Scientist: An isoleucine on one of the target's helices stands out at this site, a nonpolar spot among charged neighbours. The target is retinoic acid receptor responder protein 2 from Episquamata, and the binder is a 63-residue minibinder.

Target sequence: MKGLLVLCLGLLALADANQSPLQQRALELVLDFFHSRDLVQATFKEQAVTHVTETEFPRGTYVQLEVDLVQTICRKQQRGTQNCRIKPGGRKQKCLACFKFNSSDPQNILDESKRCLSEQNPIFQEVRRKQNQECEAVKEAYEEQRYHIGQFAFLKGRPEE

Starting binder: SKELIMRIAKDAYKRLIEMYYERGGKNAKMLEALIKELKKLIEEGDSDKILQYLMEIDFVLNP

Predicted complex (target, then binder):
């Protein structure tokens, strides 16, 4: 009985080894974002999660991911209605995203940043650099500094105003 | 990197103009709108807005 429970927990860990629930939700949010764009007219599917981190903070869980998307033979409106095969020679996209999920209510997103484009776009590295800067702010969203910062900002503003 | 973004934007503008002359019909209206907006952004010189726009039109520029 005890050994079977350990095996079951181990099997559950193996079943979840690639993605946590929040990482899977982050991936779904990225796919929803990508397909919400007007210029996207085909269904894309995840080819690989090329980078993922998950870090717990007092106010929330920070998730950062990079995802390779690949064009399928399906139109955007067919997304989720059938199994869409990868289009040979189809387009590829990279999505860069980060999310901070509320610790008390993981359905609540405290802050986020997400961008998708082709890696062959000459602005890709500038977009990645900007994304990294925004994700640092997302990581720190709503942490304990609010009370302390608010107090100092209030005191500093009063003498001059 | 502002200079790099501006150079890329001007190259993208030229590519959109070339696509416009190569393509007629229903794509012409979309390309005209993209060209007009990109020209406006280049003239304003706001590299952050240019970067955002070049990302938004990625599908047109990088098939």
């Amino acid at each position: 009985m005890k050994g079977l429970l350990v095996l079951c927990l181990g099997l559950l860990a193996l079943a979840d080894a690639n993605q946590s629930p929040l990482q899977q939700r982050a991936l779904e949010l990225v796919l929803d974002f990508f397909h919400s764009r007007d210029l996207v007219q085909a269904t894309f599917k995840e080819q690989a999660v090329t980078h993922v981190t998950e870090t717990e903070f007092p106010r929330g869980t920070y998730v950062q991911l990079e995802v390779d998307l690949v064009q399928t033979i399906c139109r955007k409106q067919q997304r989720g209605t059938q199994n869409c095969r990868i289009k040979p020679g189809g387009r590829k996209q990279k999505c860069l995203a980060c999310f901070k999920f509320n610790s008390s209510d993981p359905q609540n997103i405290l802050d986020e940043s997400k961008r998708c484009l082709s890696e062959q776009n000459p602005i890709f590295q500038e977009v990645r650099r900007k994304q990294n800067q925004e994700c640092e702010a997302v990581k720190e969203a709503y942490e304990e500094q609010r009370y302390h910062i608010g107090q100092f900002a209030f005191l500093k503003g009063r003498p001059e105003e | 990197s502002k200079e790099l973004i501006m150079r890329i934007a001007k190259d993208a503008y030229k590519r959109l103009i070339e696509m416009y002359y190569e393509r007629g019909g229903k794509n012409a209206k979309m390309l005209e709108a993209l060209i007009k907006e990109l020209k406006k952004l280049i003239e304003e010189g706001d590299s952050d807005k240019i970067l955002q726009y070049l990302m938004e039109i990625d599908f047109v520029l990088n098939p």

How do they meet?

Colleague: That isoleucine is the target's Ile123, covered by binder Ile8 from the first helix and Leu51 and Leu54 from the third. Further along, binder Asp58 hydrogen-bonds to target Gln93, Ser118 and Asn121, while Phe59 lies against target Leu39, Val40, Phe44 and Arg91. All the structures, and every verdict on whether binding rises, falls or holds, come from computation rather than measurement.

Scientist: What happens with the binder replacements Gln52Glu + Asn62Tyr?

Colleague: They are predicted to be advantageous, and this becomes the best design so far. Gln52 only grazed target Arg115, whereas glutamate forms a salt bridge with it, though close to the like charge of Glu134. In the binder's tail, Tyr62 keeps the contact with target Asn121, adds Pro122 and makes a backbone hydrogen bond to Arg91. Either replacement could be responsible.

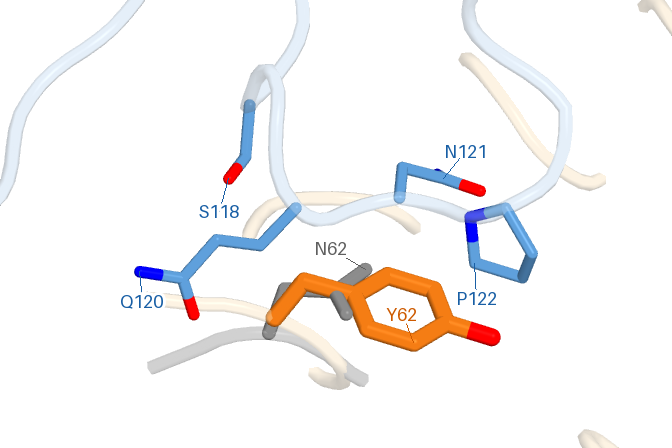
Asn62Tyr beside target Ser118, Gln120, Asn121 and Pro122, with the old side chain gray, the new one orange and target residues blue. The close-ups each come from a single predicted structure, whose polar contacts are dashed; some don't hold up in repeat predictions, and the text doesn't count them.

Scientist: Building on that, how does Phe59Trp do?

Colleague: It gives a predicted loss. Tryptophan holds on to target Arg91 but leaves Leu39, Val40 and Phe44, and binder Val60 and Pro63 lose contacts too. The larger ring seems to settle poorly in this setting, so Phe59 stays.

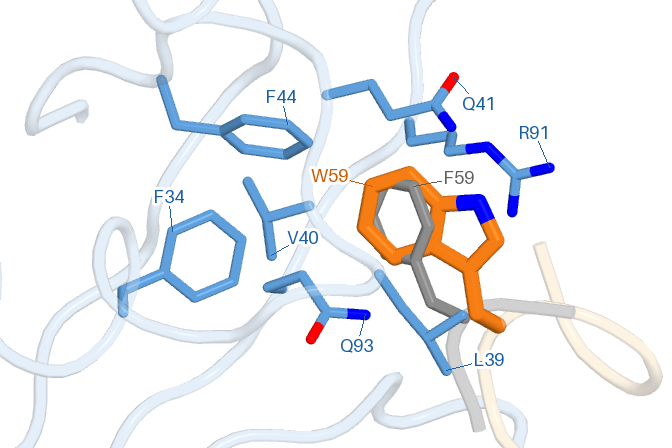
Phe59Trp with target Leu39, Val40, Phe44 and Arg91.

Scientist: And Leu54Tyr, in the third helix?

Colleague: That is predicted to be severely damaging. Tyrosine still meets target Ile123 and adds a hydrogen bond to Asn121, but binder Leu51 comes away from Ile123 and Val127, and Ile8 from Pro122. The bulky ring probably disturbs the surrounding nonpolar cluster, at a cost the new bond cannot repay.

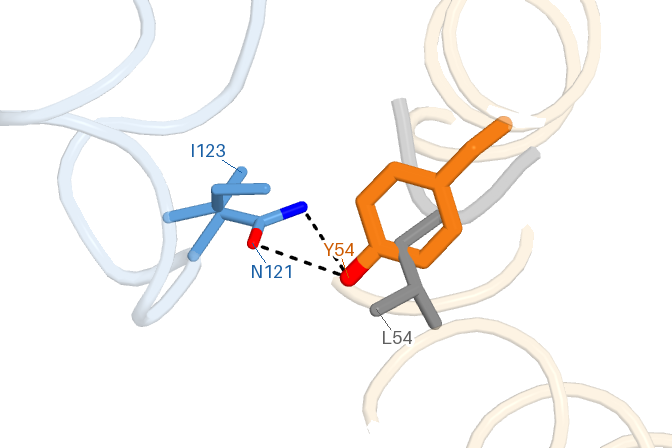
Leu54Tyr with target Asn121 and Ile123.

Scientist: What about Glu56Ile + Asp58Ala?

Colleague: A large predicted loss, with no reliable placement of the binder. Glu56 only brushed target Arg37 and Leu39, whereas Asp58 bonded to Gln93, Asn121 and the Ser118 backbone. Alanine's methyl group cannot make those bonds, so I suspect that replacement, although it isn't isolated.

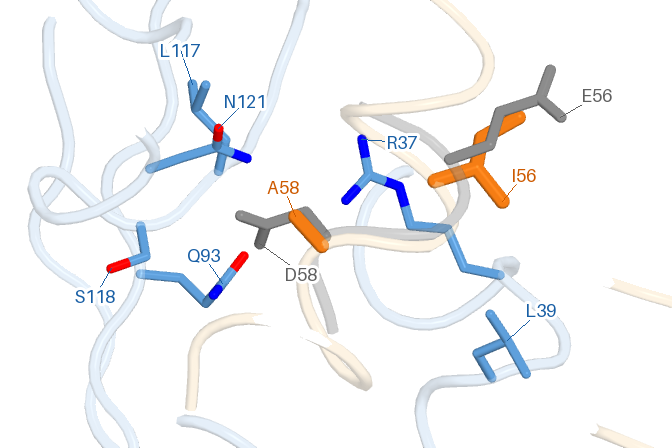
Asp58Ala + Glu56Ile with target Arg37, Leu39, Gln93, Ser118 and Asn121.

Scientist: Take Ile8Asp + Leu51Ile + Val60Arg.

Colleague: This candidate is predicted to be heavily damaging, and its position on the target is too uncertain to read new contacts. Previously, Ile8 covered target Pro122 and Ile123, Leu51 covered Ile123 and Val127, and Val60 met Leu39. Putting charges against nonpolar surfaces is a plausible cause, but the blame can't be divided.

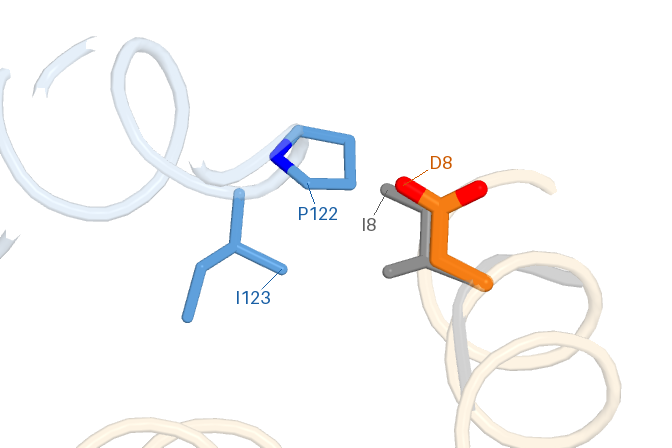
Ile8Asp laid onto the earlier design's pose, with target Pro122 and Ile123.

Scientist: How does Leu54Glu + Glu56Met + Tyr62Val fare?

Colleague: The predicted loss is again large. Glu54 gains a salt bridge to target Arg115 but gives up leucine's contact with Ile123. Val62 meets Gln120 and Asn121 but misses Pro122, and Met56 hardly reaches Leu39. Binder Met55 also loses target Arg37 and Arg115. Weaker nonpolar packing may outweigh the new charge pair.

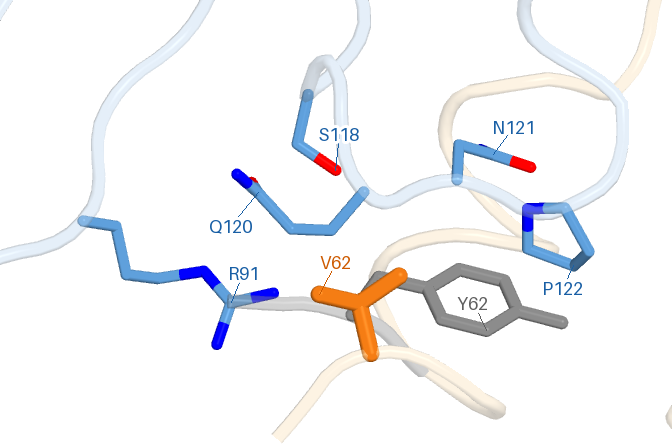
Tyr62Val with target Arg91, Gln120, Asn121 and Pro122.

Scientist: What does Leu4Phe do in the first helix?

Colleague: It is predicted to be tolerated, with no clear benefit, so Leu4 remains. Leucine skimmed target Glu126, and phenylalanine merely skims Glu126 and Pro122. A larger ring apparently buries little at this edge of the interface.

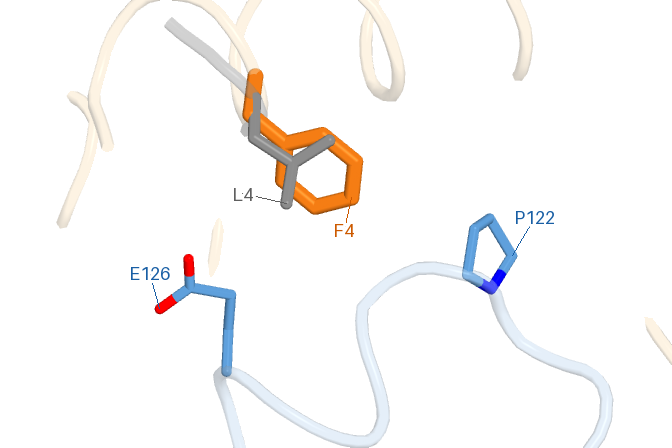
Leu4Phe with target Pro122 and Glu126.

Scientist: And Ile57Thr + Val60Asn?

Colleague: Together they are predicted to be damaging. Thr57 loses isoleucine's faint touch on target Leu39, and Asn60 only grazes that leucine where valine sat against it. Polar side chains are likely poorer partners for it, and both new residues are also modest helix formers.

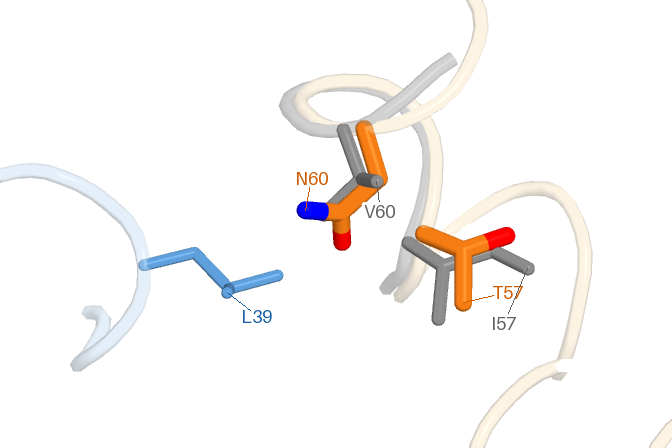
Val60Asn + Ile57Thr with target Leu39.

Scientist: Suppose Glu52Gln restores the starting residue there.

Colleague: The prediction is essentially unchanged, and Glu52 is kept. The salt bridge to target Arg115 disappears, but so does the nearby like charge with Glu134, and the two may offset each other. This candidate differs from the start only by Tyr62, which points to the tyrosine as the main source of the earlier gain.

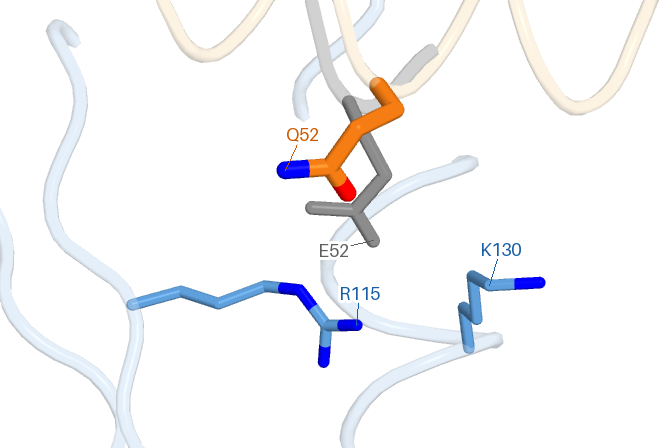
Glu52Gln with target Arg115 and Lys130.

Scientist: What comes of Met55Lys?

Colleague: A steep predicted loss. Methionine lay against target Arg115 and Val127, with a backbone hydrogen bond to Arg37. Lysine loses all of that and brings its positive charge near Arg115. Repulsion and lost nonpolar contact probably both contribute.

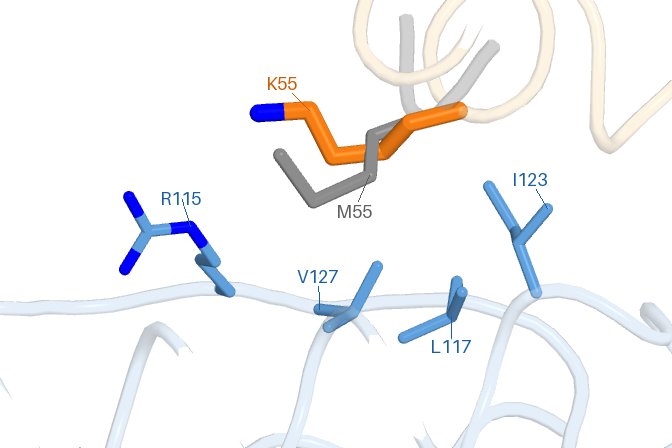
Met55Lys with target Arg115, Leu117, Ile123 and Val127.

Scientist: What about Phe59Trp + Tyr62Met?

Colleague: The pair is predicted to be tolerated, though it isn't carried forward. This time tryptophan keeps target Leu39, Val40, Phe44 and Arg91 and adds Gln41. Met62 trades Pro122 for Ser118 and Gln120. Since tryptophan alone was damaging, its fit seems to depend on its neighbours, and flexible methionine may give it room.

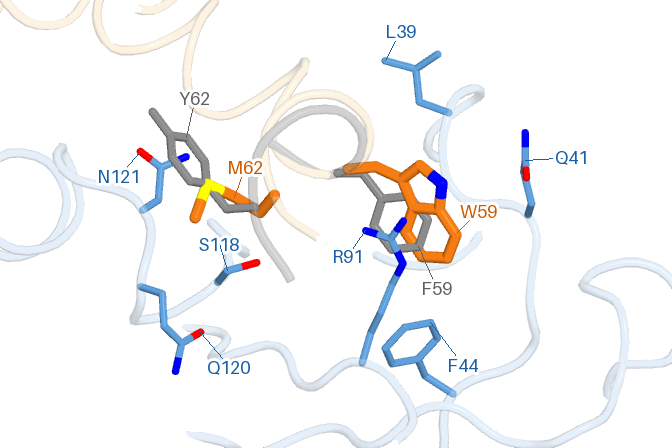
Phe59Trp + Tyr62Met with target Leu39, Gln41, Phe44, Arg91 and Asn121.

Scientist: How about Ser1Phe + Val60Leu?

Colleague: They bring a predicted loss. At the binder's tip, Phe1 rests on target Glu126 but lacks the backbone hydrogen bond Ser1 made there. Leu60, although larger than valine, makes less contact with target Leu39. Shape may matter as much as hydrophobicity, but either replacement could explain the result.

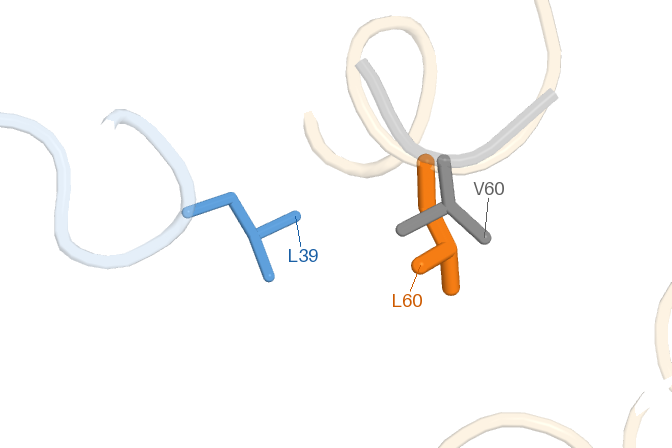
Val60Leu with target Leu39.

Scientist: What is the verdict on Met19Ile + Leu34Phe + Phe59Leu?

Colleague: A predicted gain, making this the best design so far. Binder Phe34, in the second helix, reaches target Leu39, where leucine had no lasting contact. Leu59 keeps Leu39, Val40 and the backbone bond to Arg91, gives up packing against Phe44 and Arg91, and adds Gln93. Position 19 has no stable target contact either way. Better coverage of Leu39 may help, but no single replacement can claim the credit.

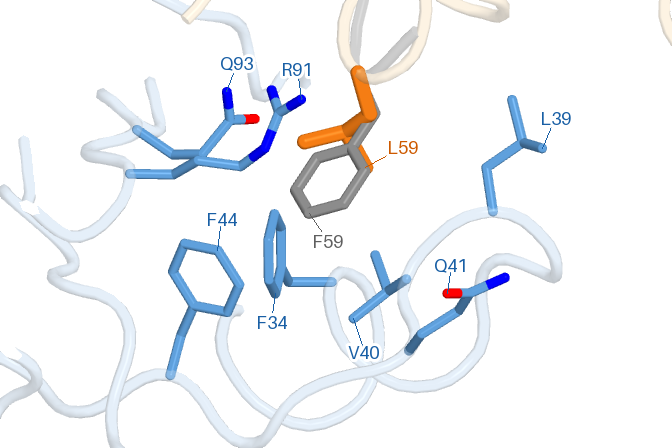
Phe59Leu with target Leu39, Val40, Phe44, Arg91 and Gln93.

Scientist: From that design, what does Ile8Val + Phe34Met + Ile57Val do?

Colleague: It is predicted to be tolerated, leaving the best design so far in place. Val8 still covers target Pro122 and Ile123, Met34 still meets Leu39, and Val57 brushes Leu39 as isoleucine did. These positions appear to accept some variation in size when they stay nonpolar.

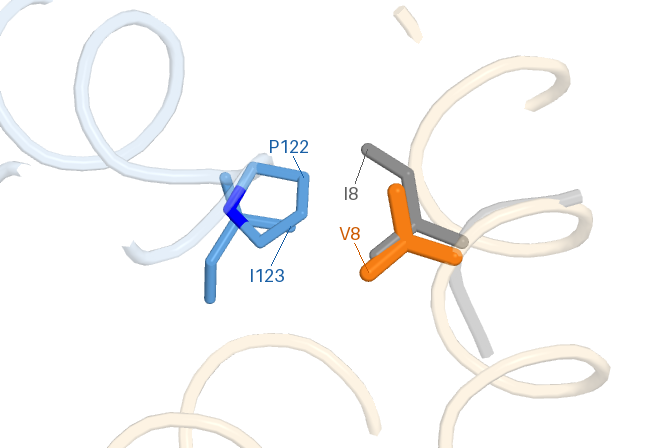
Ile8Val with target Pro122 and Ile123.

Scientist: And Met55Val?

Colleague: This replacement is predicted to be advantageous and joins the best design so far. Valine lets go of target Leu117 but keeps Arg115, Val127 and the backbone bond to Arg37. Elsewhere, binder Ile5 now reaches target Ile123, and binder Asp48 forms a salt bridge with target Lys130. A compact, uncharged side chain may let the helices seat more closely.

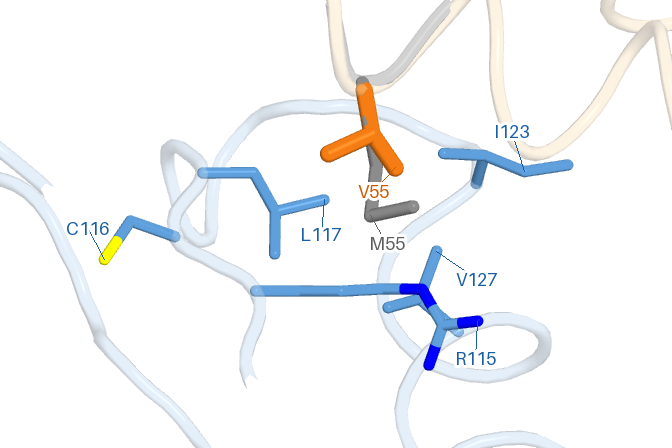
Met55Val with target Arg115, Leu117, Ile123 and Val127.

Scientist: How does Leu51Phe + Glu56Asp + Asp58Ala compare?

Colleague: It is predicted to be strongly damaging. Phe51 keeps leucine's partners, target Ile123, Glu126, Val127 and Lys130, and Asp56 keeps the backbone bond to Arg37. Ala58, however, loses all of aspartate's hydrogen bonds, and binder Asp48 and Glu52 lose their salt bridges to Lys130. Suspicion falls on Asp58Ala again, though the bulkier Phe51 may contribute.

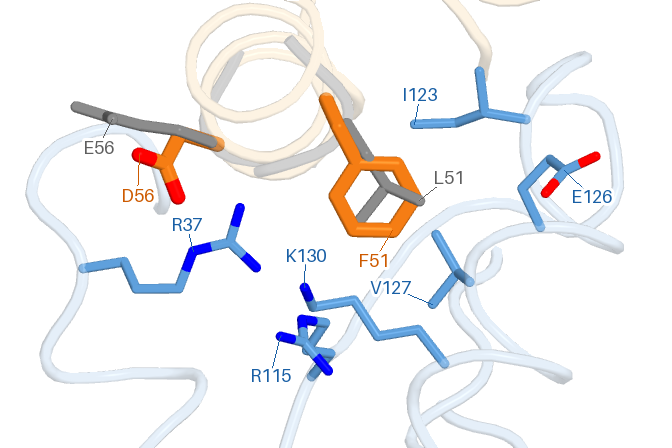
Leu51Phe + Glu56Asp with target Arg37, Ile123, Glu126, Val127 and Lys130.

Scientist: What happens with Leu59His?

Colleague: Predicted binding holds about steady, and leucine stays. Histidine preserves the contacts with target Leu39, Val40 and Gln93 and the backbone bond to Arg91, while its ring also lies against Phe44 and Arg91. This partly polar pocket seems to accept a somewhat polar ring, yet the added contact brings no clear gain.

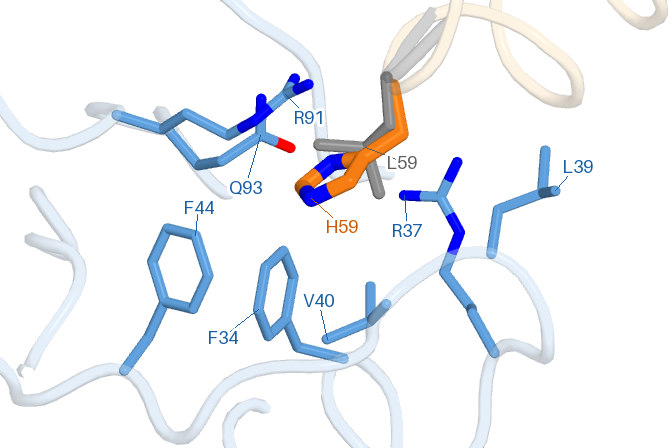
Leu59His with target Leu39, Val40, Phe44, Arg91 and Gln93.

Scientist: And Glu56Arg + Leu59Phe?

Colleague: They are predicted to be tolerated, and neither is adopted. Arg56 loses the backbone bond to target Arg37 and only skims Arg37 and Leu39. Phe59 adds packing against Phe44 and Arg91, while binder Asp48 loses its salt bridge. The effects could cancel, or leucine at 59 may have mattered little in the earlier gain.

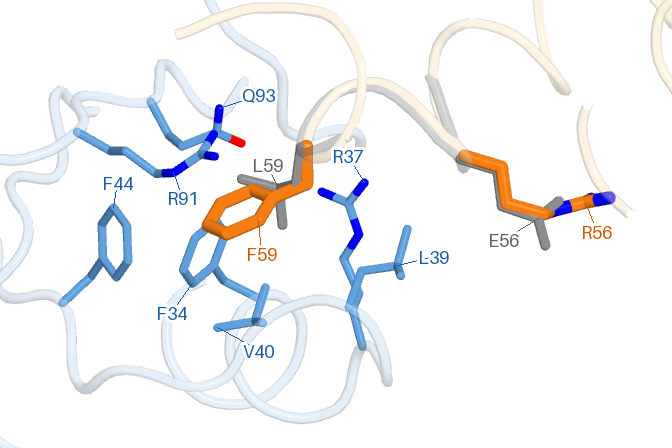
Leu59Phe + Glu56Arg with target Arg37, Leu39, Phe44 and Arg91.

Scientist: What about Asp48Thr + Ile57Tyr + Asp58Pro?

Colleague: The result is a large predicted loss. Thr48 gives up the salt bridge to target Lys130, and although Tyr57 makes firmer contact with Leu39, binder Val60 loses it. Pro58 has none of aspartate's hydrogen bonds and may distort the helix, which would fit binder Leu59 leaving target Val40 and Gln93. The individual effects remain unseparated.

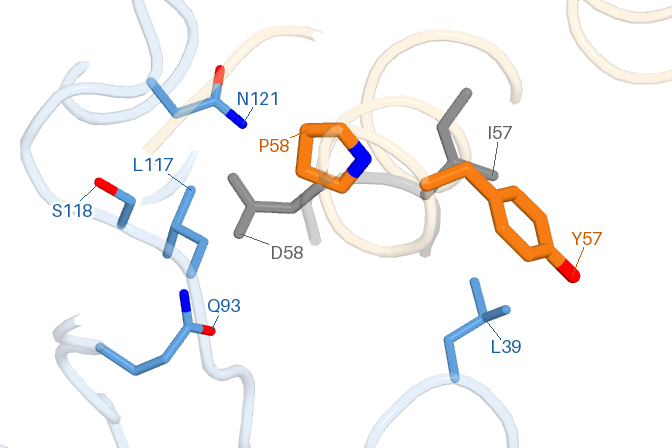
Asp58Pro + Ile57Tyr with target Leu39, Gln93, Ser118 and Asn121.

Scientist: Which design is best overall?

Colleague: The one carrying Met19Ile + Leu34Phe + Gln52Glu + Met55Val + Phe59Leu + Asn62Tyr. It is predicted to be far better than the start, and its interface is modelled with confidence.

Final binder: SKELIMRIAKDAYKRLIEIYYERGGKNAKMLEAFIKELKKLIEEGDSDKILEYLVEIDLVLYP

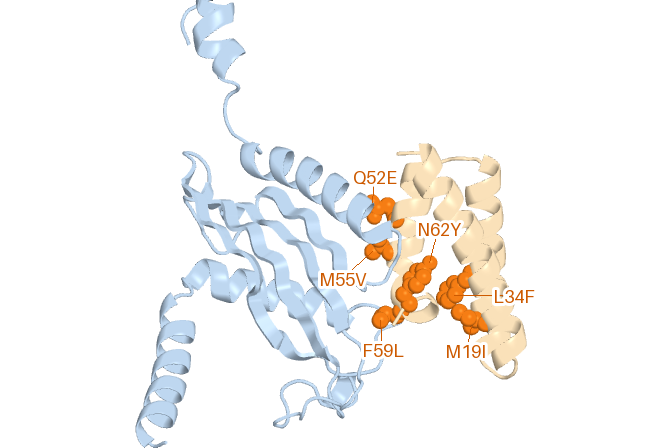
The whole final complex, with the target pale blue, the binder pale orange and side chains that differ from the start as orange spheres.

Scientist: So what does this target want from a binder?

Colleague: The predictions favor nonpolar side chains of moderate size around target Pro122, Ile123 and Val127: isoleucine or valine at binder position 8, leucine at 51 and 54, and valine at 55. They also favor Asp58, bonding to target Gln93, Ser118 and Asn121. Every candidate without it suffers a large predicted loss, though always alongside other replacements.

Around target Leu39, they favor phenylalanine or methionine at binder position 34 and valine at 60. Position 59 accepts leucine, phenylalanine or histidine, while tryptophan depends on its surroundings. Tyrosine at 62 suits target Asn121 and Pro122. Acidic residues at 48 and 52 complement target Lys130 and Arg115, but their salt bridges look secondary.

The things to avoid, on these predictions, are tyrosine at 54, lysine at 55 beside target Arg115, and probably any charge against the nonpolar patches or any replacement that removes the hydrogen bonds of Asp58.